# A nanobody against pyridoxal phosphate homeostasis protein

Our target is pyridoxal phosphate homeostasis protein from the FCB group of bacteria: MSLSGNLIEIREKIIRAQRRGGFSHPVLITAATKTHPPQVIEQAYASGLRCIGENKVQEAEEKFSLLPSLPGLEKRMIGHLQSNKINKAISLFDSIDSINSLSLADKLNVRANNCGKTVSVLLEINTSGEETKSGFNSQNDEEILACFELSNIKIKGLMTVGPFVKDKKETRKAFSLLRELKEGANSQIPSGYPKMKELSMGMSGDFEIAMEEGGTMVRLGTALFGPRREYMKQKKQ

Our binder starts as this nanobody: EVQLVESGGGLVQAGESLRLSCAASGSVRYIITSGWYRQPPGKQREGVAAITISDDATYAESVKGRFAISKANAKNTVYLQMNSLRPEDTAVYYCKVRHKFEDYWGQGTQVTVSS

Residues are numbered sequentially along each chain, without an antibody numbering scheme. Every structure and binding effect here is inferred by computation, and none is observed.

The site is mostly helical. The target offers acidic Asp106, Glu142 and Glu149, along with nonpolar surface at Leu102, Val110, Phe148, Pro190 and Tyr193. The binder's CDR1 lies near Glu142, its CDR2 meets Asp106, and its CDR3 reaches Glu149 and the nonpolar residues nearby. Each step mutates the baseline, our best design so far.

## 1. Positions 32, 54, 100 and 101

We begin with Ile32 to Met, Ser54 to His, Lys100 to Tyr and Phe101 to Leu, which together are predicted to hurt badly. The variant has no reliable pose, so we can only ask what the old residues do. Ile32 rests on the target's Leu102, Ser54 hydrogen-bonds to its Asp106, and Phe101 covers its Phe148, Pro190 and Tyr193, while Lys100 makes little contact. We cannot assign the blame.

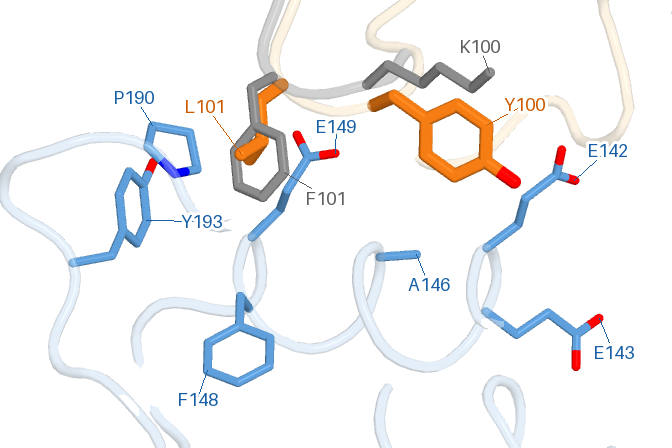
Phe101 to Leu and Lys100 to Tyr, overlaid on the earlier pose near target Glu142, Phe148, Glu149 and Tyr193, with old side chains gray, new ones orange and target residues blue. In every panel, a dashed line is a polar contact in that particular model; the discussion ignores those that don't recur across predictions.

## 2. Positions 30 and 54

With Tyr30 to Leu and Ser54 to Asp, the modelled interaction loses much of its strength, and the binder cannot be placed with confidence. Leucine removes a ring that lies against the target's Glu142 and Ala146. Aspartate puts a negative charge where a hydroxyl bonds to the target's Asp106, so repulsion may contribute.

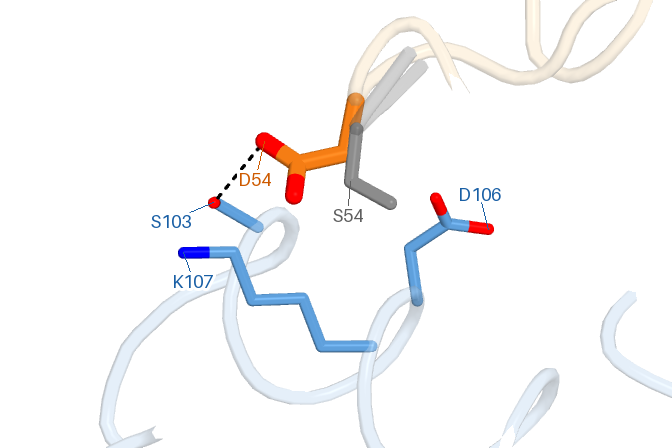
Ser54 to Asp beside target Ser103, Asp106 and Lys107.

## 3. Positions 29 and 100

After Arg29 to Gln and Lys100 to Thr, predicted affinity is far lower, with no dependable pose. Both original residues only graze the target, so their contacts don't explain this. Both are positive and near the target's Glu142, however, so lost electrostatic attraction is a possibility.

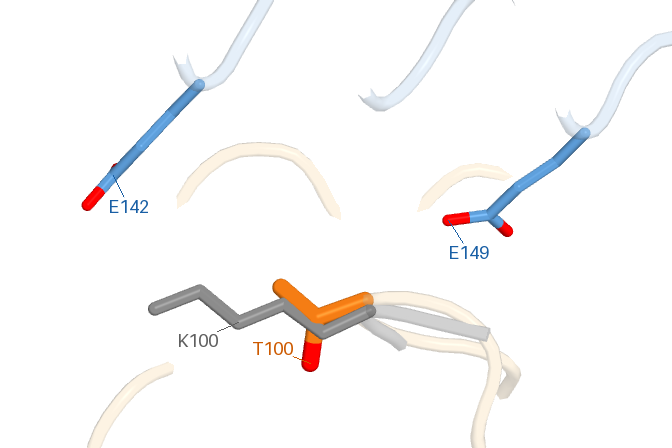
Lys100 to Thr near target Glu142 and Glu149.

## 4. Positions 30, 52, 98 and 101

Now take Tyr30 to Met, Thr52 to Pro, Arg98 to Ser and Phe101 to Tyr: a large computed loss in affinity, and an uncertain pose. Proline cannot supply Thr52's hydrogen bond to the target's Asp106, and serine cannot replace Arg98's salt bridge to its Glu149. Changing the aromatic residues may add to the cost.

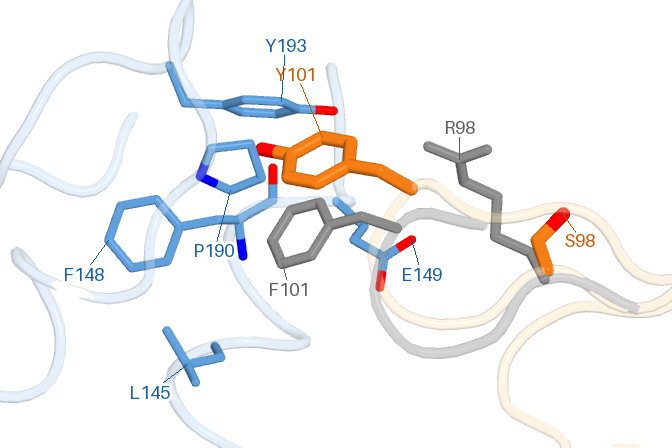
Phe101 to Tyr and Arg98 to Ser, overlaid on the earlier pose near target Phe148, Glu149, Pro190 and Tyr193.

## 5. Position 53

If we introduce Ile53 to Phe, the predicted verdict is improvement. Isoleucine sits against the target's Leu102 and Asp106. Phenylalanine keeps those contacts and extends to Ser103, which suggests that a broad ring covers this stretch of helix better. Phe53 joins the baseline.

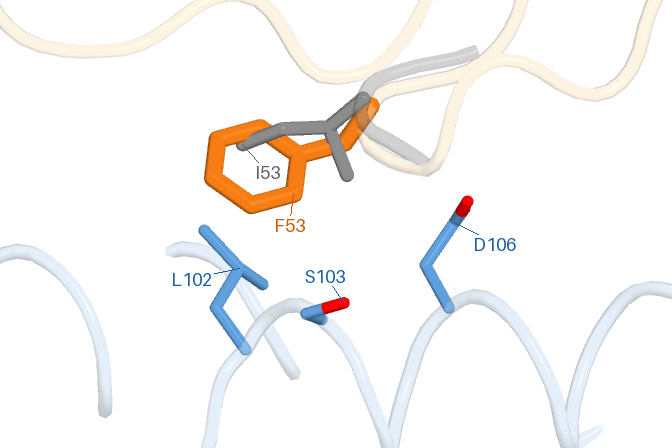
Ile53 to Phe against target Leu102, Ser103 and Asp106.

## 6. Positions 54 and 101

The variant with Ser54 to Val and Phe101 to Ser is expected to be a much weaker binder, and it finds no convincing pose. Valine has no hydroxyl for the target's Asp106. Serine is small and polar, a poor match for the hydrophobic patch around the target's Phe148. Either could account for the loss.

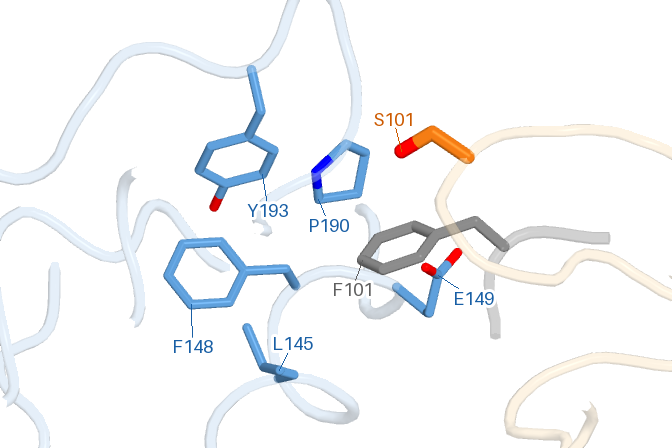
Phe101 to Ser beside target Leu145, Phe148, Pro190 and Tyr193.

## 7. Positions 52, 53, 54 and 100

Combining Thr52 to Asn, Phe53 to Tyr, Ser54 to Glu and Lys100 to Asn seems, by prediction, to hurt severely. No trustworthy pose emerges. Both hydroxyls that bond to the target's Asp106 are replaced, one by an acid. Lys100, whose backbone now bonds to the target's Glu149 in the baseline, loses its charge. Tyr53 cannot be judged in this company.

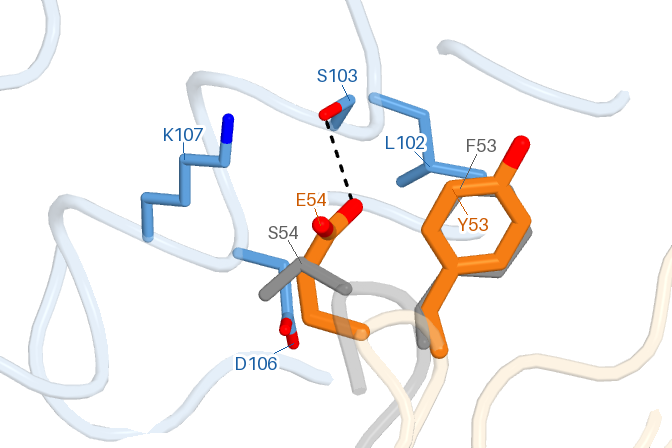
Ser54 to Glu and Phe53 to Tyr near target Leu102, Ser103, Asp106 and Lys107.

## 8. Position 29

With Arg29 to Tyr, the modelled interaction keeps roughly the strength of the baseline. Arginine by now forms a salt bridge with the target's Glu142, whereas tyrosine simply leans on it. That bridge appears dispensable, which makes Lys100 the likelier suspect in step 3, although glutamine is untested alone. The baseline keeps Arg29.

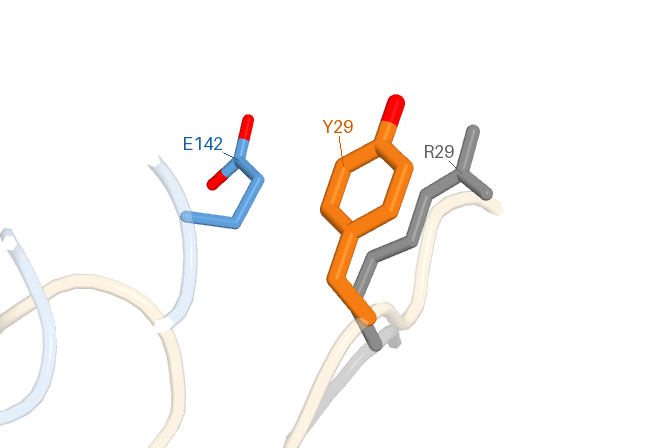
Arg29 to Tyr next to target Glu142.

## 9. Positions 56 and 99

After Asp56 to Tyr and His99 to Arg, predicted affinity is higher. Tyrosine keeps aspartate's contact with the target's Val110 but offers that nonpolar side chain a ring instead of a charge. His99 only brushes the target's Glu149, whereas Arg99 forms a salt bridge with its Glu142.

Meanwhile, the binder's Arg29 stops packing against Glu142, and its Tyr30 leaves the target's Ala146. Either mutation could drive the gain, and both enter the baseline.

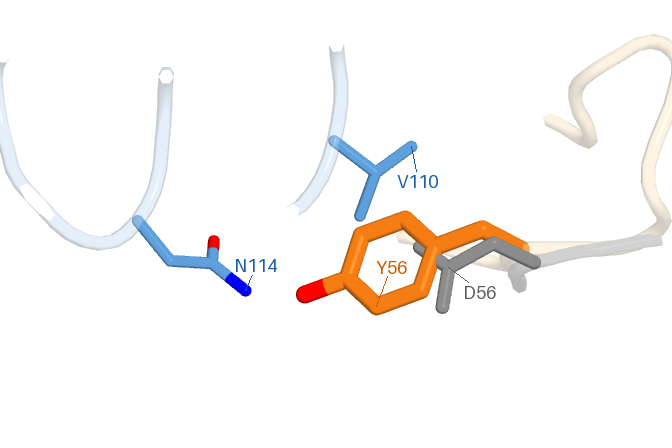
Asp56 to Tyr near target Val110 and Asn114.

## 10. Position 54

Here is Ser54 to Thr on its own: essentially no change in computed affinity. Threonine preserves the hydroxyl, the backbone and side-chain hydrogen bonds to the target's Asp106, and the contact with its Lys107. It also reaches the target's Ser103, while the binder's Arg98 gains a hydrogen bond to Tyr193. These extra contacts bring no clear benefit, so Ser54 stays.

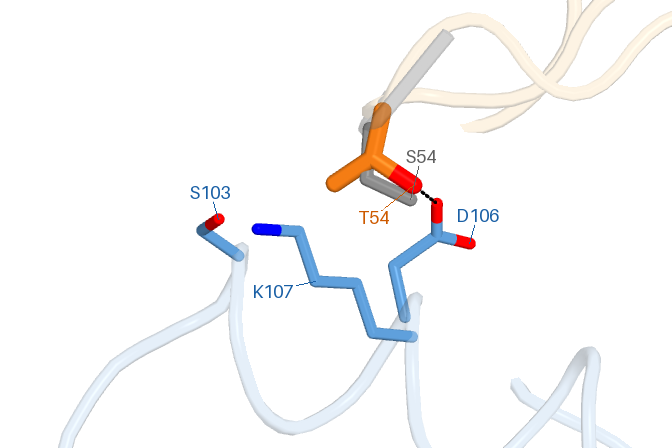
Ser54 to Thr against target Ser103, Asp106 and Lys107.

## 11. Positions 30 and 54

If we introduce Tyr30 to Thr along with Ser54 to Thr, the predicted verdict is impairment. Thr54 alone is neutral, so this points to position 30. Tyrosine lies against the target's Leu102, Glu142 and Glu143 and hydrogen-bonds to its Asn140. Threonine keeps only the glutamate contacts, probably because it is too short to reach the rest. We keep the baseline.

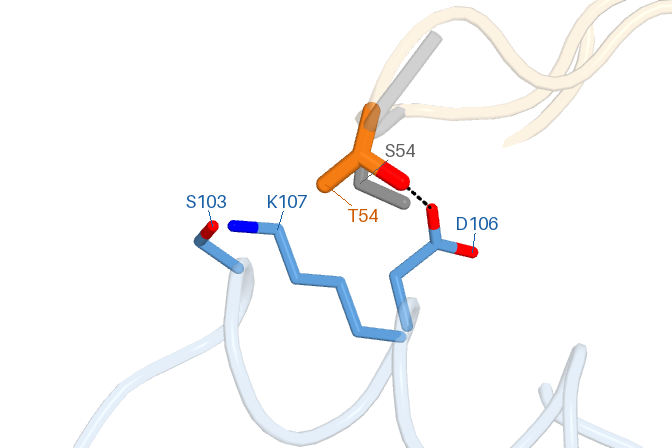
Ser54 to Thr beside target Ser103, Asp106 and Lys107.

## 12. Positions 53 and 54

The variant with Phe53 to Trp and Ser54 to Thr is expected to bind about as well as the baseline. Thr54 behaves as before. Tryptophan covers the same target residues as phenylalanine and adds a hydrogen bond to Ser103, but the binder's Ile32 loses contact with the target's Glu149. The larger ring seems tolerated without being an advantage, and neither mutation is kept.

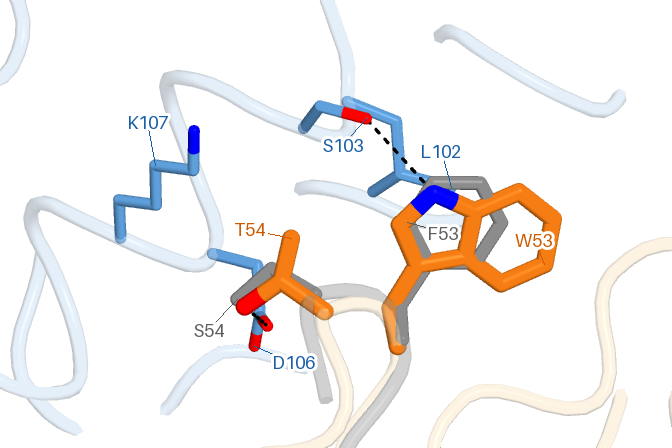
Ser54 to Thr and Phe53 to Trp against target Leu102, Ser103, Asp106 and Lys107.

## 13. Positions 29, 54, 57 and 102

Together, Arg29 to Lys, Ser54 to Thr, Ala57 to Pro and Glu102 to Lys seem to help predicted binding. The contacts don't explain why. Lys29 gives up the salt bridge to the target's Glu142, Thr54 repeats contacts that are neutral on their own, and binder positions 57 and 102 have no lasting contact before or after.

Proline might stiffen CDR2, and swapping an acid for a base might favor this acidic site, but neither idea is tested separately. All four mutations go into the baseline.

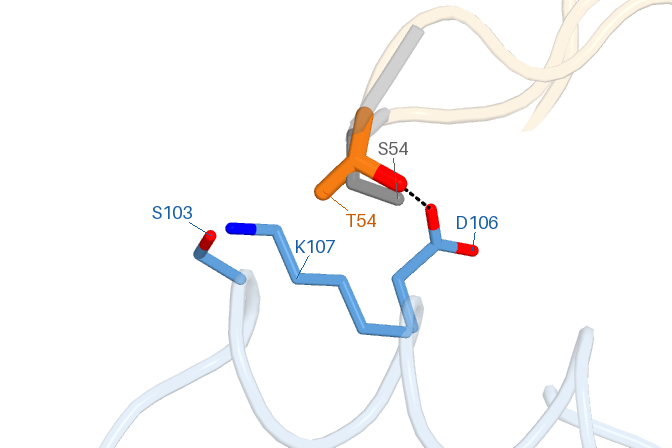
Ser54 to Thr near target Ser103, Asp106 and Lys107.

## 14. Positions 54, 56, 98 and 101

With Thr54 to Asp, Tyr56 to His, Arg98 to Tyr and Phe101 to Leu, the modelled interaction weakens sharply, and its pose is unresolved. An acid again replaces the hydroxyl facing the target's Asp106, and the charge that pairs with its Glu149 is gone. Smaller side chains also replace the rings on the target's Val110 and Phe148. Several losses may be adding up.

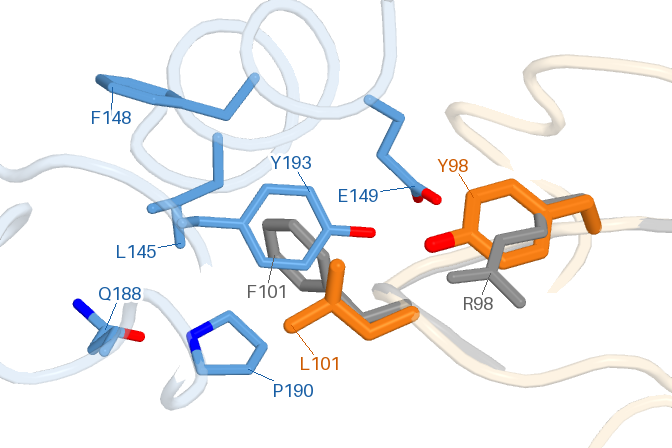
Phe101 to Leu and Arg98 to Tyr, overlaid on the earlier pose near target Leu145, Phe148, Glu149 and Tyr193.

## 15. Positions 53 and 100

After Phe53 to Ile and Lys100 to Asn, predicted affinity is lower. Isoleucine gives up the target's Ser103, reversing step 5. Asparagine keeps the backbone bond to the target's Glu149 but loses the salt bridge that Lys100 now makes with its Glu142. Both changes plausibly cost something, despite a new hydrogen bond from the binder's Tyr56 to the target's Asn114. The baseline stands.

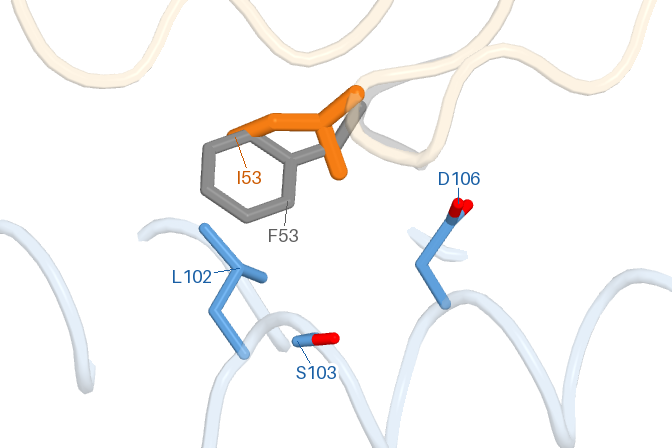
Phe53 to Ile beside target Leu102, Ser103 and Asp106.

## 16. Positions 99 and 101

Now take Arg99 to Tyr and Phe101 to Leu: a large computed loss in affinity. Tyr99 hardly reaches the target's Glu142, where arginine makes a salt bridge. Leu101 still meets the target's Phe148, Glu149 and Pro190 but misses Leu145 and Tyr193.

The binder also loses Tyr30's hold on the target's Asn140 and Lys100's backbone bond to Glu149, though Arg98 packs more against that glutamate. The lost charge and the lost ring may both matter, and neither mutation is kept.

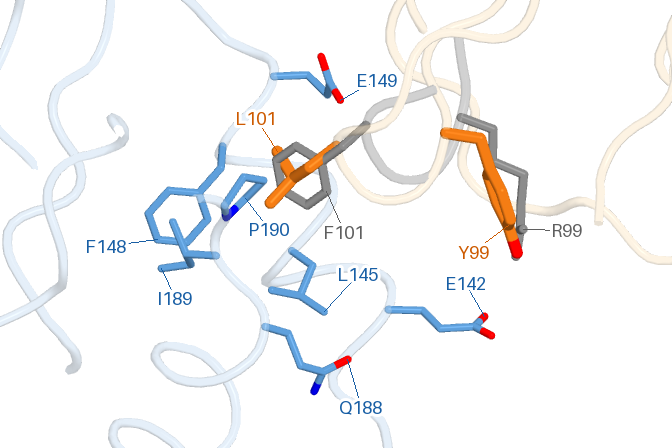
Phe101 to Leu and Arg99 to Tyr near target Glu142, Leu145, Phe148 and Pro190.

## The resulting design

The best design overall comes from step 13: EVQLVESGGGLVQAGESLRLSCAASGSVKYIITSGWYRQPPGKQREGVAAITFTDYPTYAESVKGRFAISKANAKNTVYLQMNSLRPEDTAVYYCKVRRKFKDYWGQGTQVTVSS

It carries Lys29, Phe53, Thr54, Tyr56, Pro57, Arg99 and Lys102. It is predicted to bind far better than the starting nanobody, and its interface is modelled with confidence.

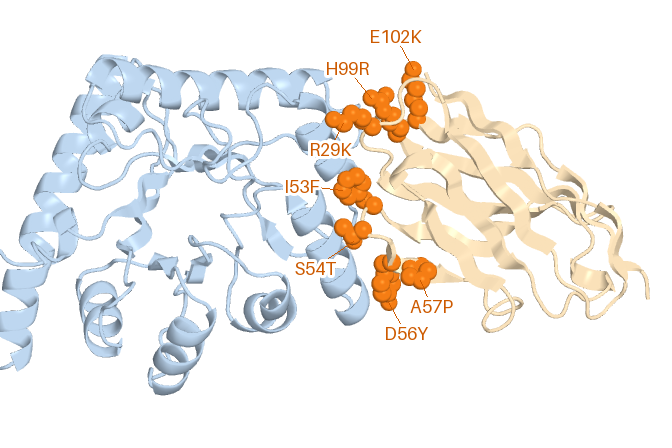
The whole final complex, with the target pale blue, the binder pale orange and side chains that differ from the start as orange spheres.

## What this target wants

The predictions favor aromatic side chains on the binder. The clearest evidence is for Tyr30, spanning the target's Leu102 and Asn140, and for Phe or Trp at 53, covering its Leu102 and Ser103. The best design also lays Phe101 across the target's Leu145, Phe148, Pro190 and Tyr193, with Tyr56 on Val110 and aliphatic Ile32 on Leu102, though these positions are never varied alone.

At the target's Asp106, the predictions favor small hydroxyl side chains: Thr at binder position 52, and Ser or Thr at 54. At its glutamates they favor a positive CDR3, with Arg98 paired to Glu149 and both Arg99 and Lys100 to Glu142. Binder position 29 is more forgiving.

They argue against shortening Tyr30. With less certainty, since these changes always come with others, they also argue against replacing Phe101, stripping positive charge from CDR3, and putting an acid or any other residue without a small hydroxyl side chain at 54.